Engineer: A helix leucine, ringed by antibody side chains, sits at the center of this site on an HPr family phosphocarrier protein from an uncultured Blautia species. The target sequence is MISKHIKFNSVEEITEFVNMMSRQGYNADLSRGSFIVDAKSILGVIALGLGQIIRMDIYLDKQATAYDVEQTFTKYYA

The starting antibody Fv is VH: EVQLVESGGGLVQPGGSLRLSCAASGYTFTNHAIHWVRQAPGKGLEWVGYNLAYFGISNYNEKFKGRFTISSDKSKNTAYLQMNSLRAEDTAVYYCSRDSNTPSSDYWGQGTLVTVSS VL: DIQMTQSPSSLSASVGDRVTITCRASQAIYNNLAWYQQKPGKAPKLLIYSANRLQTGVPSRFSGSGSGTDFTLTISSLQPEDFATYYCQEFASLTVTFGQGTKVEIK

Folding the sequences together gives this model.
């Protein structure tokens, strides 16, 4: 499991993020406190809100590495 | 416990209008979108659209744009489906469902029947 | 935009049979697929989400597989309460599409 903090500044950024995440074979959860959503759910990620520090927990599959996650998602890191 | 209850169905003439309500309880309403899904007699499920109350965001099956409007009232934990210019082919049971935030619908209402007939 | 095609449209099976239902997307939806069960006069019930994840309270005889465009719901040993219509559903983008449904009947 890889954990990072991320933040979104627009719904357009969320849409881009969810599209990218949806293409991955691995799964991820996004959370703000006790509110947890699937990172592949556009409606869930929007509901987390803008400008919030969000925890991203990635559950790697056998095909992806920590390096792959870094290359894909570093632009969203808070 | 999560509950969704549809209401407002009934008999309406072609060209008429009807507003359906989906009263939600047992969870934080703004954390989950509400979908509307219909099922004509003997037919499959057809997605109508959703509303996410947090931002007031709605989206629609293109087939219904211009005739149907989906909205919500956060103060009442209620989603709405406004249907205008109704046709016989709009006769169906209309369900509301809660988006699970795992791109699926985990709770469904009982459905409300809309009959469009002369 | 995305078309979801289920097959077969109906099937007959006996209690204890292994039942397989397929769903095909017209373009890649990765793992953004759900399966629902619906009994006559009832609302649909979520069985499987994210292609292969079992919803809480759903018996383990139900399983999902597939990714990309081709997906399968399997019932490993059919029970009397499993006679129903099954729907797949995609939500890979901004809109939702259901498959046409598969009716499972007692032989």
């Amino acid at each position: 499991m890889i954990s990072k903090h991320i933040k979104f500044n627009s719904v357009e950024e969320i849409t881009e993020f969810v599209n990218m995440m949806s293409r991955q074979g691995y799964n991820a959860d996004l959370s703000r406190g006790s509110f947890i959503v699937d990172a592949k759910s556009i409606l869930g990620v929007i509901a987390l809100g803008l400008g919030q520090i969000i925890r991203m927990d990635i559950y790697l599959d056998k095909q992806a590495t920590a390096y792959d996650v870094e290359q894909t998602f570093t632009k969203y890191y808070a | 416990e999560v509950q969704l209850v549809e209401s407002g169905g009934g008999l309406v003439q072609p060209g008429g209008s009807l507003r359906l309500s989906c009263a939600a309880s047992g969870y934080t309403f703004t954390n989950h979108a509400i979908h509307w899904v219909r099922q004509a007699p003997g037919k499959g499920l057809e997605w109508v659209g959703y509303n996410l109350a947090y931002f007031g965001i709605s989206n629609y099956n293109e087939k219904f744009k211009g005739r149907f409007t989906i909205s919500s009232d956060k103060s009442k934990n209620t989603a709405y489906l406004q249907m205008n210019s109704l046709r016989a082919e709009d006769t169906a049971v209309y369900y509301c469902s809660r988006d699970s935030n795992t791109p699926s619908s985990d709770y469904w209402g009982q459905g409300t029947l809309v009959t469009v007939s002369s | 935009d995305i078309q979801m095609t289920q097959s077969p449209s109906s099937l007959s099976a006996s209690v204890g049979d292994r039942v397989t239902i397929t769903c095909r997307a017209s373009q890649a939806i990765y793992n953004n697929l759900a399966w629902y069960q619906q009994k006559p006069g009832k609302a649909p019930k979520l069985l499987i989400y994210s292609a292969n994840r079992l919803q809480t309270g759903v018996p383990s005889r139900f399983s999902g597989s597939g990714s990309g465009t081709d997906f399968t719901l399997t019932i490993s040993s059919l029970q009397p309460e499993d006679f129903a219509t099954y729907y797949c559903q995609e939500f890979a983008s901004l809109t939702v599409t259901f498959g046409q449904g598969t009716k499972v009947e007692i032989k």

Analyst: That residue is Leu43. Numbering is sequential along each chain, and residues without a VH or VL label belong to the target. The structures and binding effects here are a model's presumably reasonable guesses, not measurements.

Engineer: Take VH aspartate 99 to valine with VH asparagine 101 to glycine. The aspartate lies against Leu43. The asparagine touches Val37 and Gly44 and hydrogen-bonds to the Asp38 and Gly44 backbones. What happens to affinity?

Analyst: Predicted affinity falls sharply, and the starting design remains the current lead. The mutant has no reliable docked position. Glycine may loosen CDR-H3 and valine may distort it, but their effects cannot be separated.

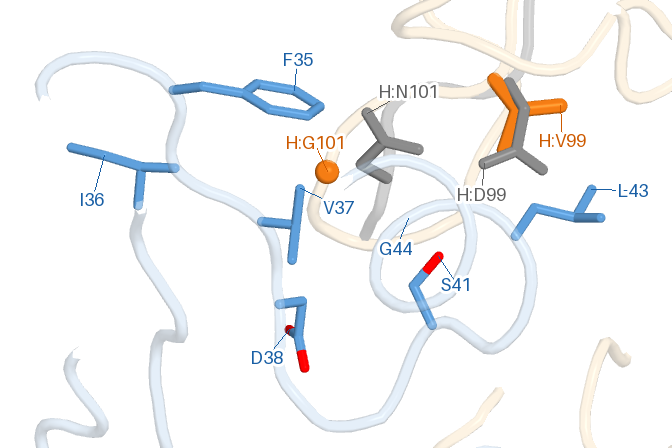
VH asparagine 101 to glycine and aspartate 99 to valine are overlaid on the earlier pose near Val37, Asp38, Leu43 and Gly44, with old side chains gray, new ones orange and target residues blue. Throughout, dashed lines are the polar contacts of just the one model drawn; the discussion ignores those that don't recur across predictions.

Engineer: Consider VH tyrosine 54 to leucine, VL isoleucine 29 to threonine and VL serine 93 to leucine. The tyrosine rests on Gly49, the isoleucine has no lasting contact, and the serine grazes Ile42. Is binding tighter?

Analyst: Yes, it is predicted to be tighter, and all three carry forward. VH Leu54 meets Ala47, VH Phe55 takes over Gly49, and VL Leu93 reaches Val18 and Ile42, though VL Phe91 leaves Ile42. VL Thr29 makes no stable contact. The leucines plausibly cover nonpolar helix surface better, but no mutation earns individual credit.

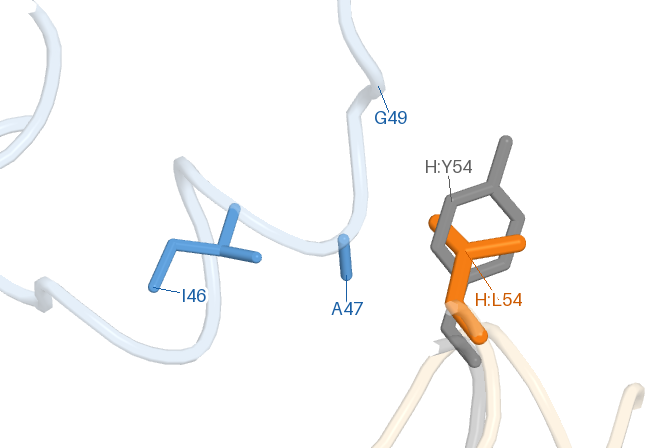
VH tyrosine 54 to leucine is shown with Ile46, Ala47 and Gly49.

Engineer: True or false: VH leucine 52 to isoleucine, VH leucine 54 to isoleucine and VL asparagine 32 to serine strengthen binding. They start, respectively, against Ile46 and Ala47, against Ala47, and just brushing Lys40.

Analyst: False; modelled binding gets much weaker. VH Ile52 contacts Leu43 and Ile46, VH Ile54 only skims Ile46 and Ala47, and VL Ser32 loses touch. Branching nearer the backbone may fit this helix poorly, though the serine could also contribute.

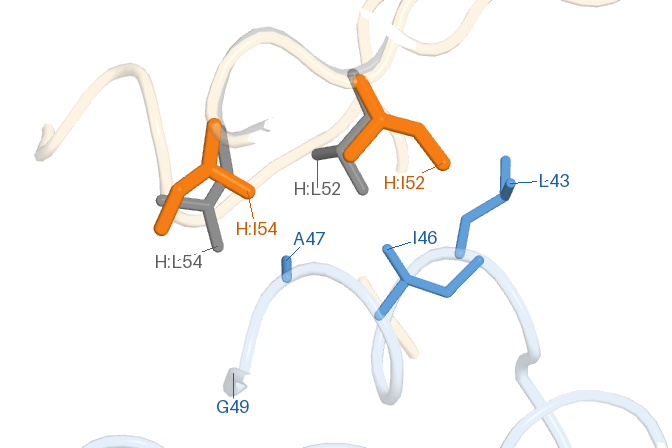
VH leucines 52 and 54, each changed to isoleucine, appear beside Leu43, Ile46 and Ala47.

Engineer: Evaluate VH leucine 52 to glutamine alone, at that same contact with Ile46 and Ala47.

Analyst: Computed affinity increases, making this the current lead. VH Gln52 lies against Leu43 and Ile46, while VH Ile57 gains Val11 and VL Leu93 gains Asn19. Isoleucine had the same partners, so those alone explain little. Glutamine's flexible stem may let the neighboring side chains settle better.

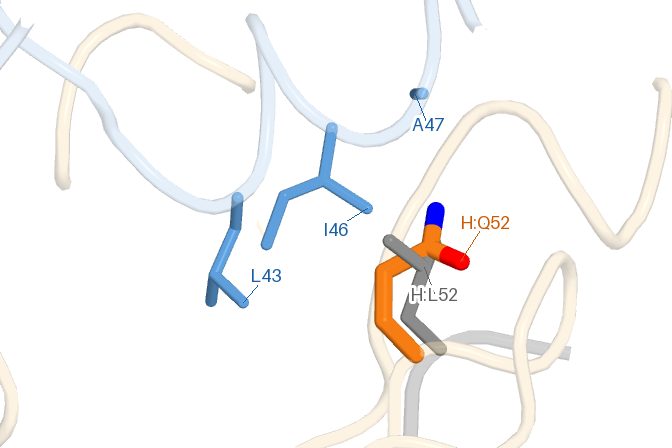
VH leucine 52 to glutamine is shown with Leu43, Ile46 and Ala47.

Engineer: In VH, take tyrosine 50 to leucine, isoleucine 57 to leucine and threonine 102 to isoleucine. The tyrosine presses on Leu43, the isoleucine on Val11 and Ile46, and the threonine grazes Asp38. Does this bind more tightly?

Analyst: No, far less tightly in the prediction. VH Leu50 keeps Leu43, VH Ile102 meets Asp38, and VH Leu57 only brushes Leu43 and Ile46. VL Leu94 gains Ile42 and Leu43, but VH Gln52 loses Ile46 and VL Leu93 loses Val18. Packing seems disturbed across the helices, with no single cause isolated.

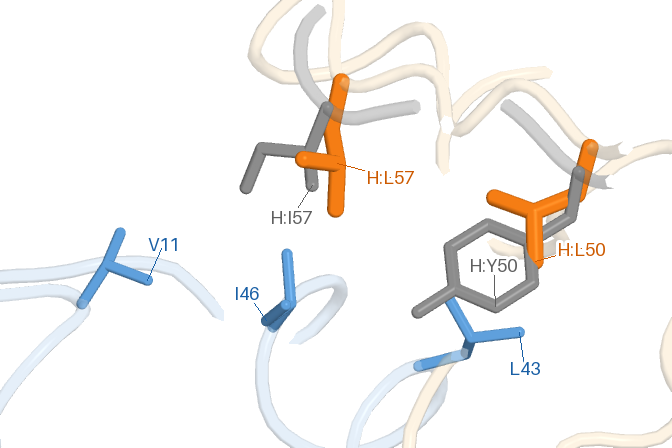
VH isoleucine 57 and tyrosine 50, each changed to leucine, appear with Val11, Leu43 and Ile46.

Engineer: True or false: VH asparagine 101 to phenylalanine strengthens binding. The asparagine still contacts Val37 and Gly44, with hydrogen bonds to the Asp38 and Gly44 backbones.

Analyst: False; predicted binding weakens greatly. The ring touches Phe35 and Val37, and the backbone bond to Asp38 survives, but both Gly44 interactions disappear. VH Phe55 also loses Gly49, and VH Pro103 loses Asp38. A compact amide probably tucks against the helix where a ring cannot.

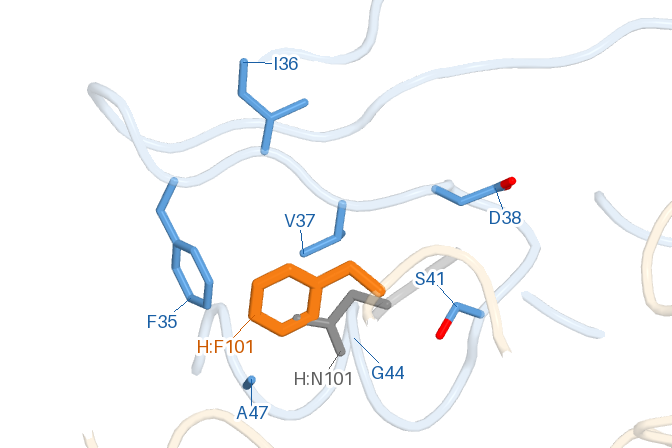
VH asparagine 101 to phenylalanine is shown among Phe35, Val37, Asp38 and Gly44.

Engineer: What does VH tyrosine 50 to leucine do by itself, replacing the ring against Leu43?

Analyst: Modelled affinity decreases. VH Leu50 still touches Leu43, and VL Leu94 picks up Ile42 and Leu43. A broad aromatic face likely encloses Leu43 better than these aliphatic contacts do.

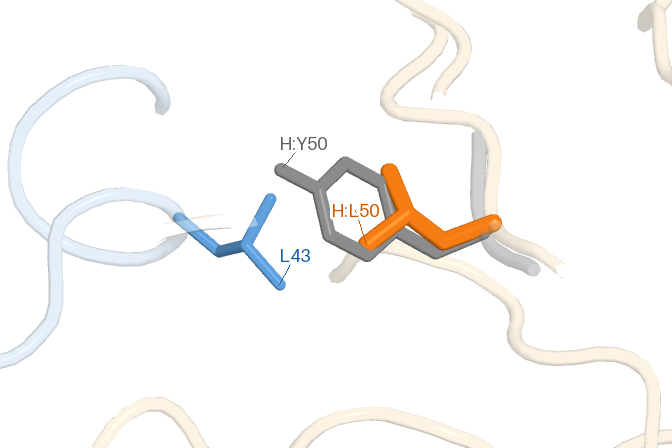
VH tyrosine 50 to leucine appears next to Leu43.

Engineer: Consider VH proline 103 to serine with VL tyrosine 30 to serine. The proline sits on Asp38 and Ser41, the tyrosine on Ser22 and Arg23. Is binding tighter than the current lead's?

Analyst: Yes, tighter binding is expected, and both serines carry forward. VH Ser103 only skims Lys40 and Ser41, and VL Ser30 keeps Ser22. Meanwhile VH Thr102 settles on Asp38, VL Asn32 hydrogen-bonds to the Lys40 backbone, and VL Phe91 regains Ile42. Less bulk or rigidity may let these neighbors approach, through either mutation or both.

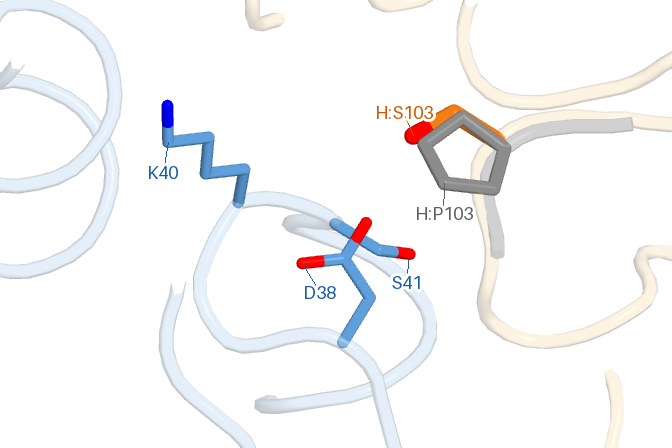
VH proline 103 to serine is shown with Asp38, Lys40 and Ser41.

Engineer: True or false: VH isoleucine 57 to tryptophan, where the binder touches Val11 and Ile46, strengthens binding.

Analyst: False; computed binding is essentially unchanged, so isoleucine stays. Tryptophan keeps Ile46 and trades Val11 for Ile42 and Leu43, apparently exchanging one nonpolar contact surface for an equivalent one.

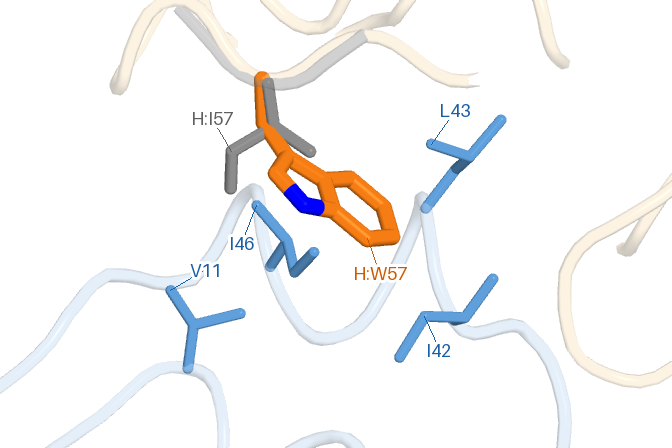
VH isoleucine 57 to tryptophan appears with Val11, Ile42, Leu43 and Ile46.

Engineer: Evaluate VH serine 103 to aspartate. The serine lightly touches Lys40 and Ser41.

Analyst: Predicted affinity drops steeply. Aspartate lies against Ser41 and hydrogen-bonds to it, but VH Thr102 loses Asp38 and VL Leu93 loses Asn19. Stripping water from a carboxylate, near the already negative Asp38, may cost more than the new bond repays.

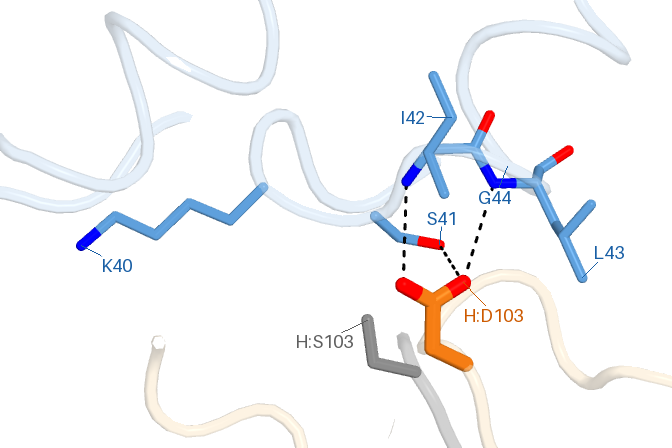
VH serine 103 to aspartate is shown beside Lys40 and Ser41.

Engineer: Does VH isoleucine 57 to leucine alone, against Val11 and Ile46, bind more tightly?

Analyst: No, about as tightly in the model, and the current lead stands. Leucine keeps both contacts. This position seems to accept varied hydrophobic shapes, so this mutation alone probably does not explain the earlier triple mutant's loss.

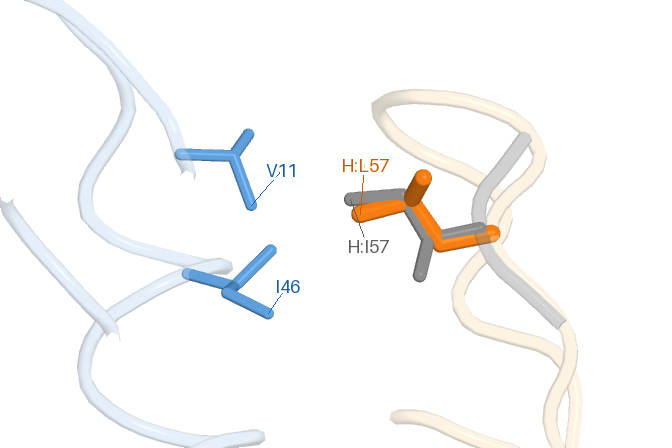
VH isoleucine 57 to leucine appears with Val11 and Ile46.

Engineer: True or false: VH asparagine 31 to histidine, VH leucine 54 to tyrosine and VH serine 103 to glycine strengthen binding. The asparagine contacts Phe35, the leucine contacts Ala47, and the serine brushes Lys40 and Ser41.

Analyst: False; expected binding is much weaker. No dependable pose emerges, leaving no contacts to explain it. Larger rings or a floppier CDR-H3 could be responsible.

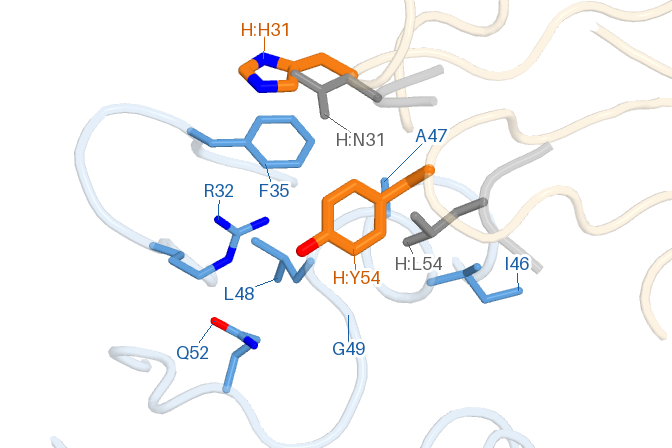
VH leucine 54 to tyrosine and asparagine 31 to histidine are shown near Phe35, Ala47 and Gly49.

Engineer: What about VH leucine 54 to tyrosine, VH serine 103 to phenylalanine and VL serine 30 to glutamine? The old residues touch, respectively, Ala47, the edges of Lys40 and Ser41, and Ser22.

Analyst: Computed affinity decreases greatly, and the binding position is again uncertain. All three add bulk, so crowding is plausible. Tyrosine at VH 54 is shared with the previous mutant, but the starting design accommodates it, so it cannot simply be blamed.

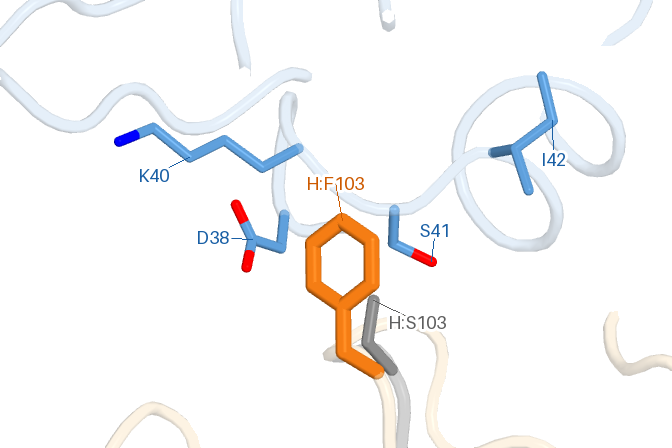
VH serine 103 to phenylalanine is overlaid on the earlier pose beside Asp38, Lys40 and Ser41.

Engineer: Take VH leucine 54 and VH asparagine 101, each to phenylalanine. The leucine rests on Ala47. The asparagine contacts Val37 and Gly44 and pairs its backbone with Asp38. Is binding tighter?

Analyst: No, it is predicted to be far looser. VH Phe54 finds no lasting contact. VH Phe101 keeps Val37 and the backbone bond, but trades Gly44 for Ala47. VH Phe55 shifts from Gly49 toward Val11, VH Ile57 loses Ile46, and VH Ser103 gains a hydrogen bond to Ser41. The ring at VH 101 may suffice to explain this, given its earlier effect alone.

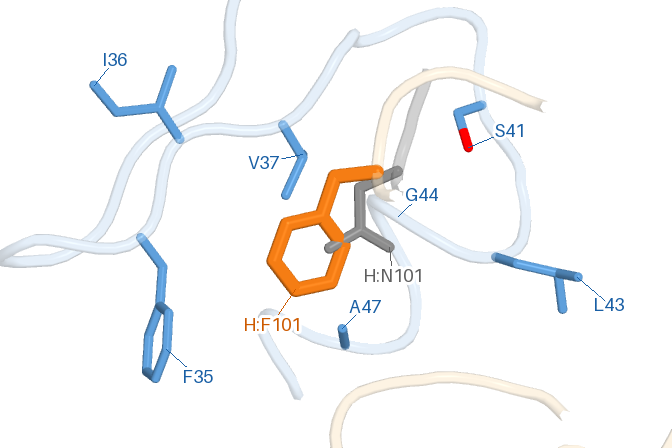
VH asparagine 101 to phenylalanine appears with Val37, Gly44 and Ala47.

Engineer: True or false: VL leucine 94 to threonine, which alters a faint contact with Ile42, strengthens binding.

Analyst: False; modelled binding hardly changes, and leucine stays. Threonine grazes Ile42 too, suggesting that this position contributes little.

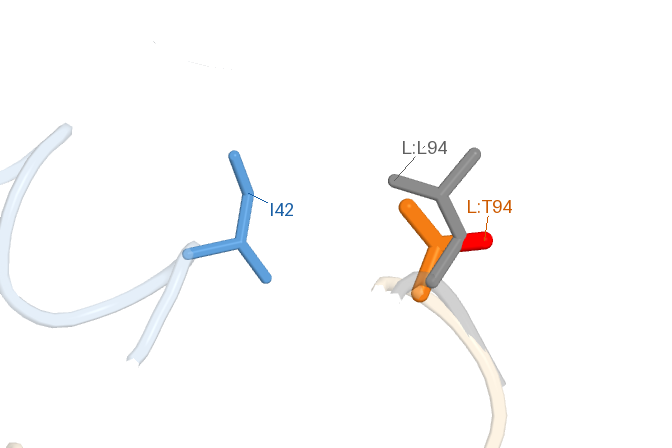
VL leucine 94 to threonine is shown beside Ile42.

Engineer: Evaluate VH tyrosine 50 to leucine again, now that the current lead has its two new serines. The tyrosine still sits on Leu43.

Analyst: Predicted affinity decreases, this time by a wide margin. VH Leu50 keeps Leu43, and VL Leu94 again gains Ile42 and Leu43. However, VH Ile57 loses Val11, and VL Leu93 loses Val18 and Asn19. The ring may help position both chains.

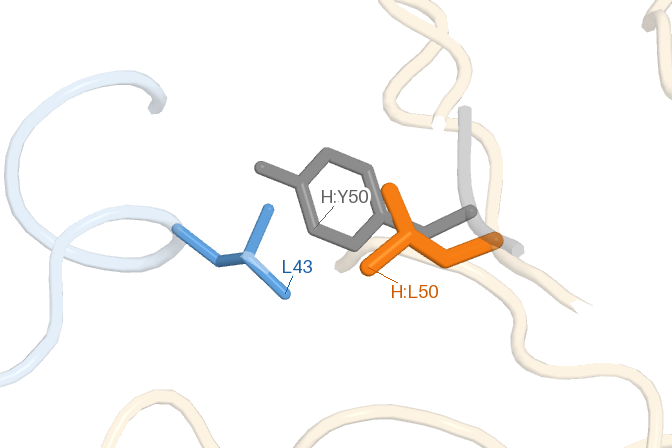
VH tyrosine 50 to leucine is shown against Leu43.

Engineer: Consider VH tyrosine 50 to asparagine with VL asparagine 32 to glutamate. The tyrosine covers Leu43, and the asparagine hydrogen-bonds to the Lys40 backbone. Does this mutant bind more tightly?

Analyst: No, less tightly by prediction. VH Asn50 still touches Leu43. VL Glu32 contacts Lys40 but loses the hydrogen bond and brings negative charge near Asp38, while VL Phe91 loses Ile42. Repulsion and the missing ring could both contribute.

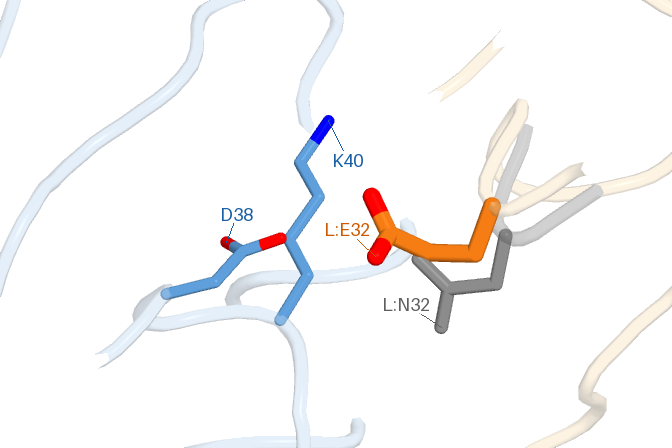
VL asparagine 32 to glutamate appears with Asp38 and Lys40.

Engineer: Which design comes out best overall?

Analyst: The current lead, which carries VH Gln52, Leu54 and Ser103 and VL Thr29, Ser30 and Leu93. It is predicted to bind far better than the start, with a confidently modelled interface. Its sequence is VH: EVQLVESGGGLVQPGGSLRLSCAASGYTFTNHAIHWVRQAPGKGLEWVGYNQALFGISNYNEKFKGRFTISSDKSKNTAYLQMNSLRAEDTAVYYCSRDSNTSSSDYWGQGTLVTVSS VL: DIQMTQSPSSLSASVGDRVTITCRASQATSNNLAWYQQKPGKAPKLLIYSANRLQTGVPSRFSGSGSGTDFTLTISSLQPEDFATYYCQEFALLTVTFGQGTKVEIK

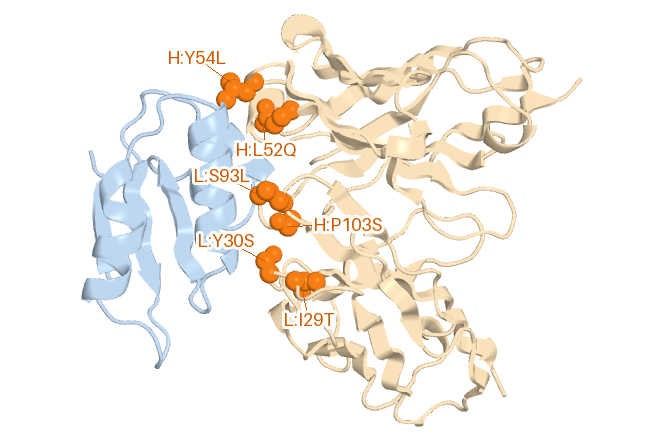
The final complex shows the target in pale blue, the binder in pale orange and side chains differing from the start as orange spheres.

Engineer: What does this target want from a binder?

Analyst: The predictions favor enclosing Leu43 with an aromatic ring at VH 50, flexible glutamine at VH 52, VH Ala33, VH Asp99 and VL Phe91. Hydrophobic side chains cover the surrounding surface: VH Leu54 on Ala47, VH Phe55 on Ile46, Gly49 and Leu50, and VL Leu93 on Val18 and Asn19. VH 57 accepts isoleucine, leucine or tryptophan.

From Val37 to Gly44, they favor compact, neutral polar residues. VH Asn101 fits against Gly44 and pairs its backbone with Asp38, and VL Asn32 bonds to the Lys40 backbone. Serines at VH 103 and VL 30 are favored as a pair. They argue against removing the VH 50 ring, putting a bulky ring at VH 101, or adding negative charge near Asp38, even when the change brings a new contact.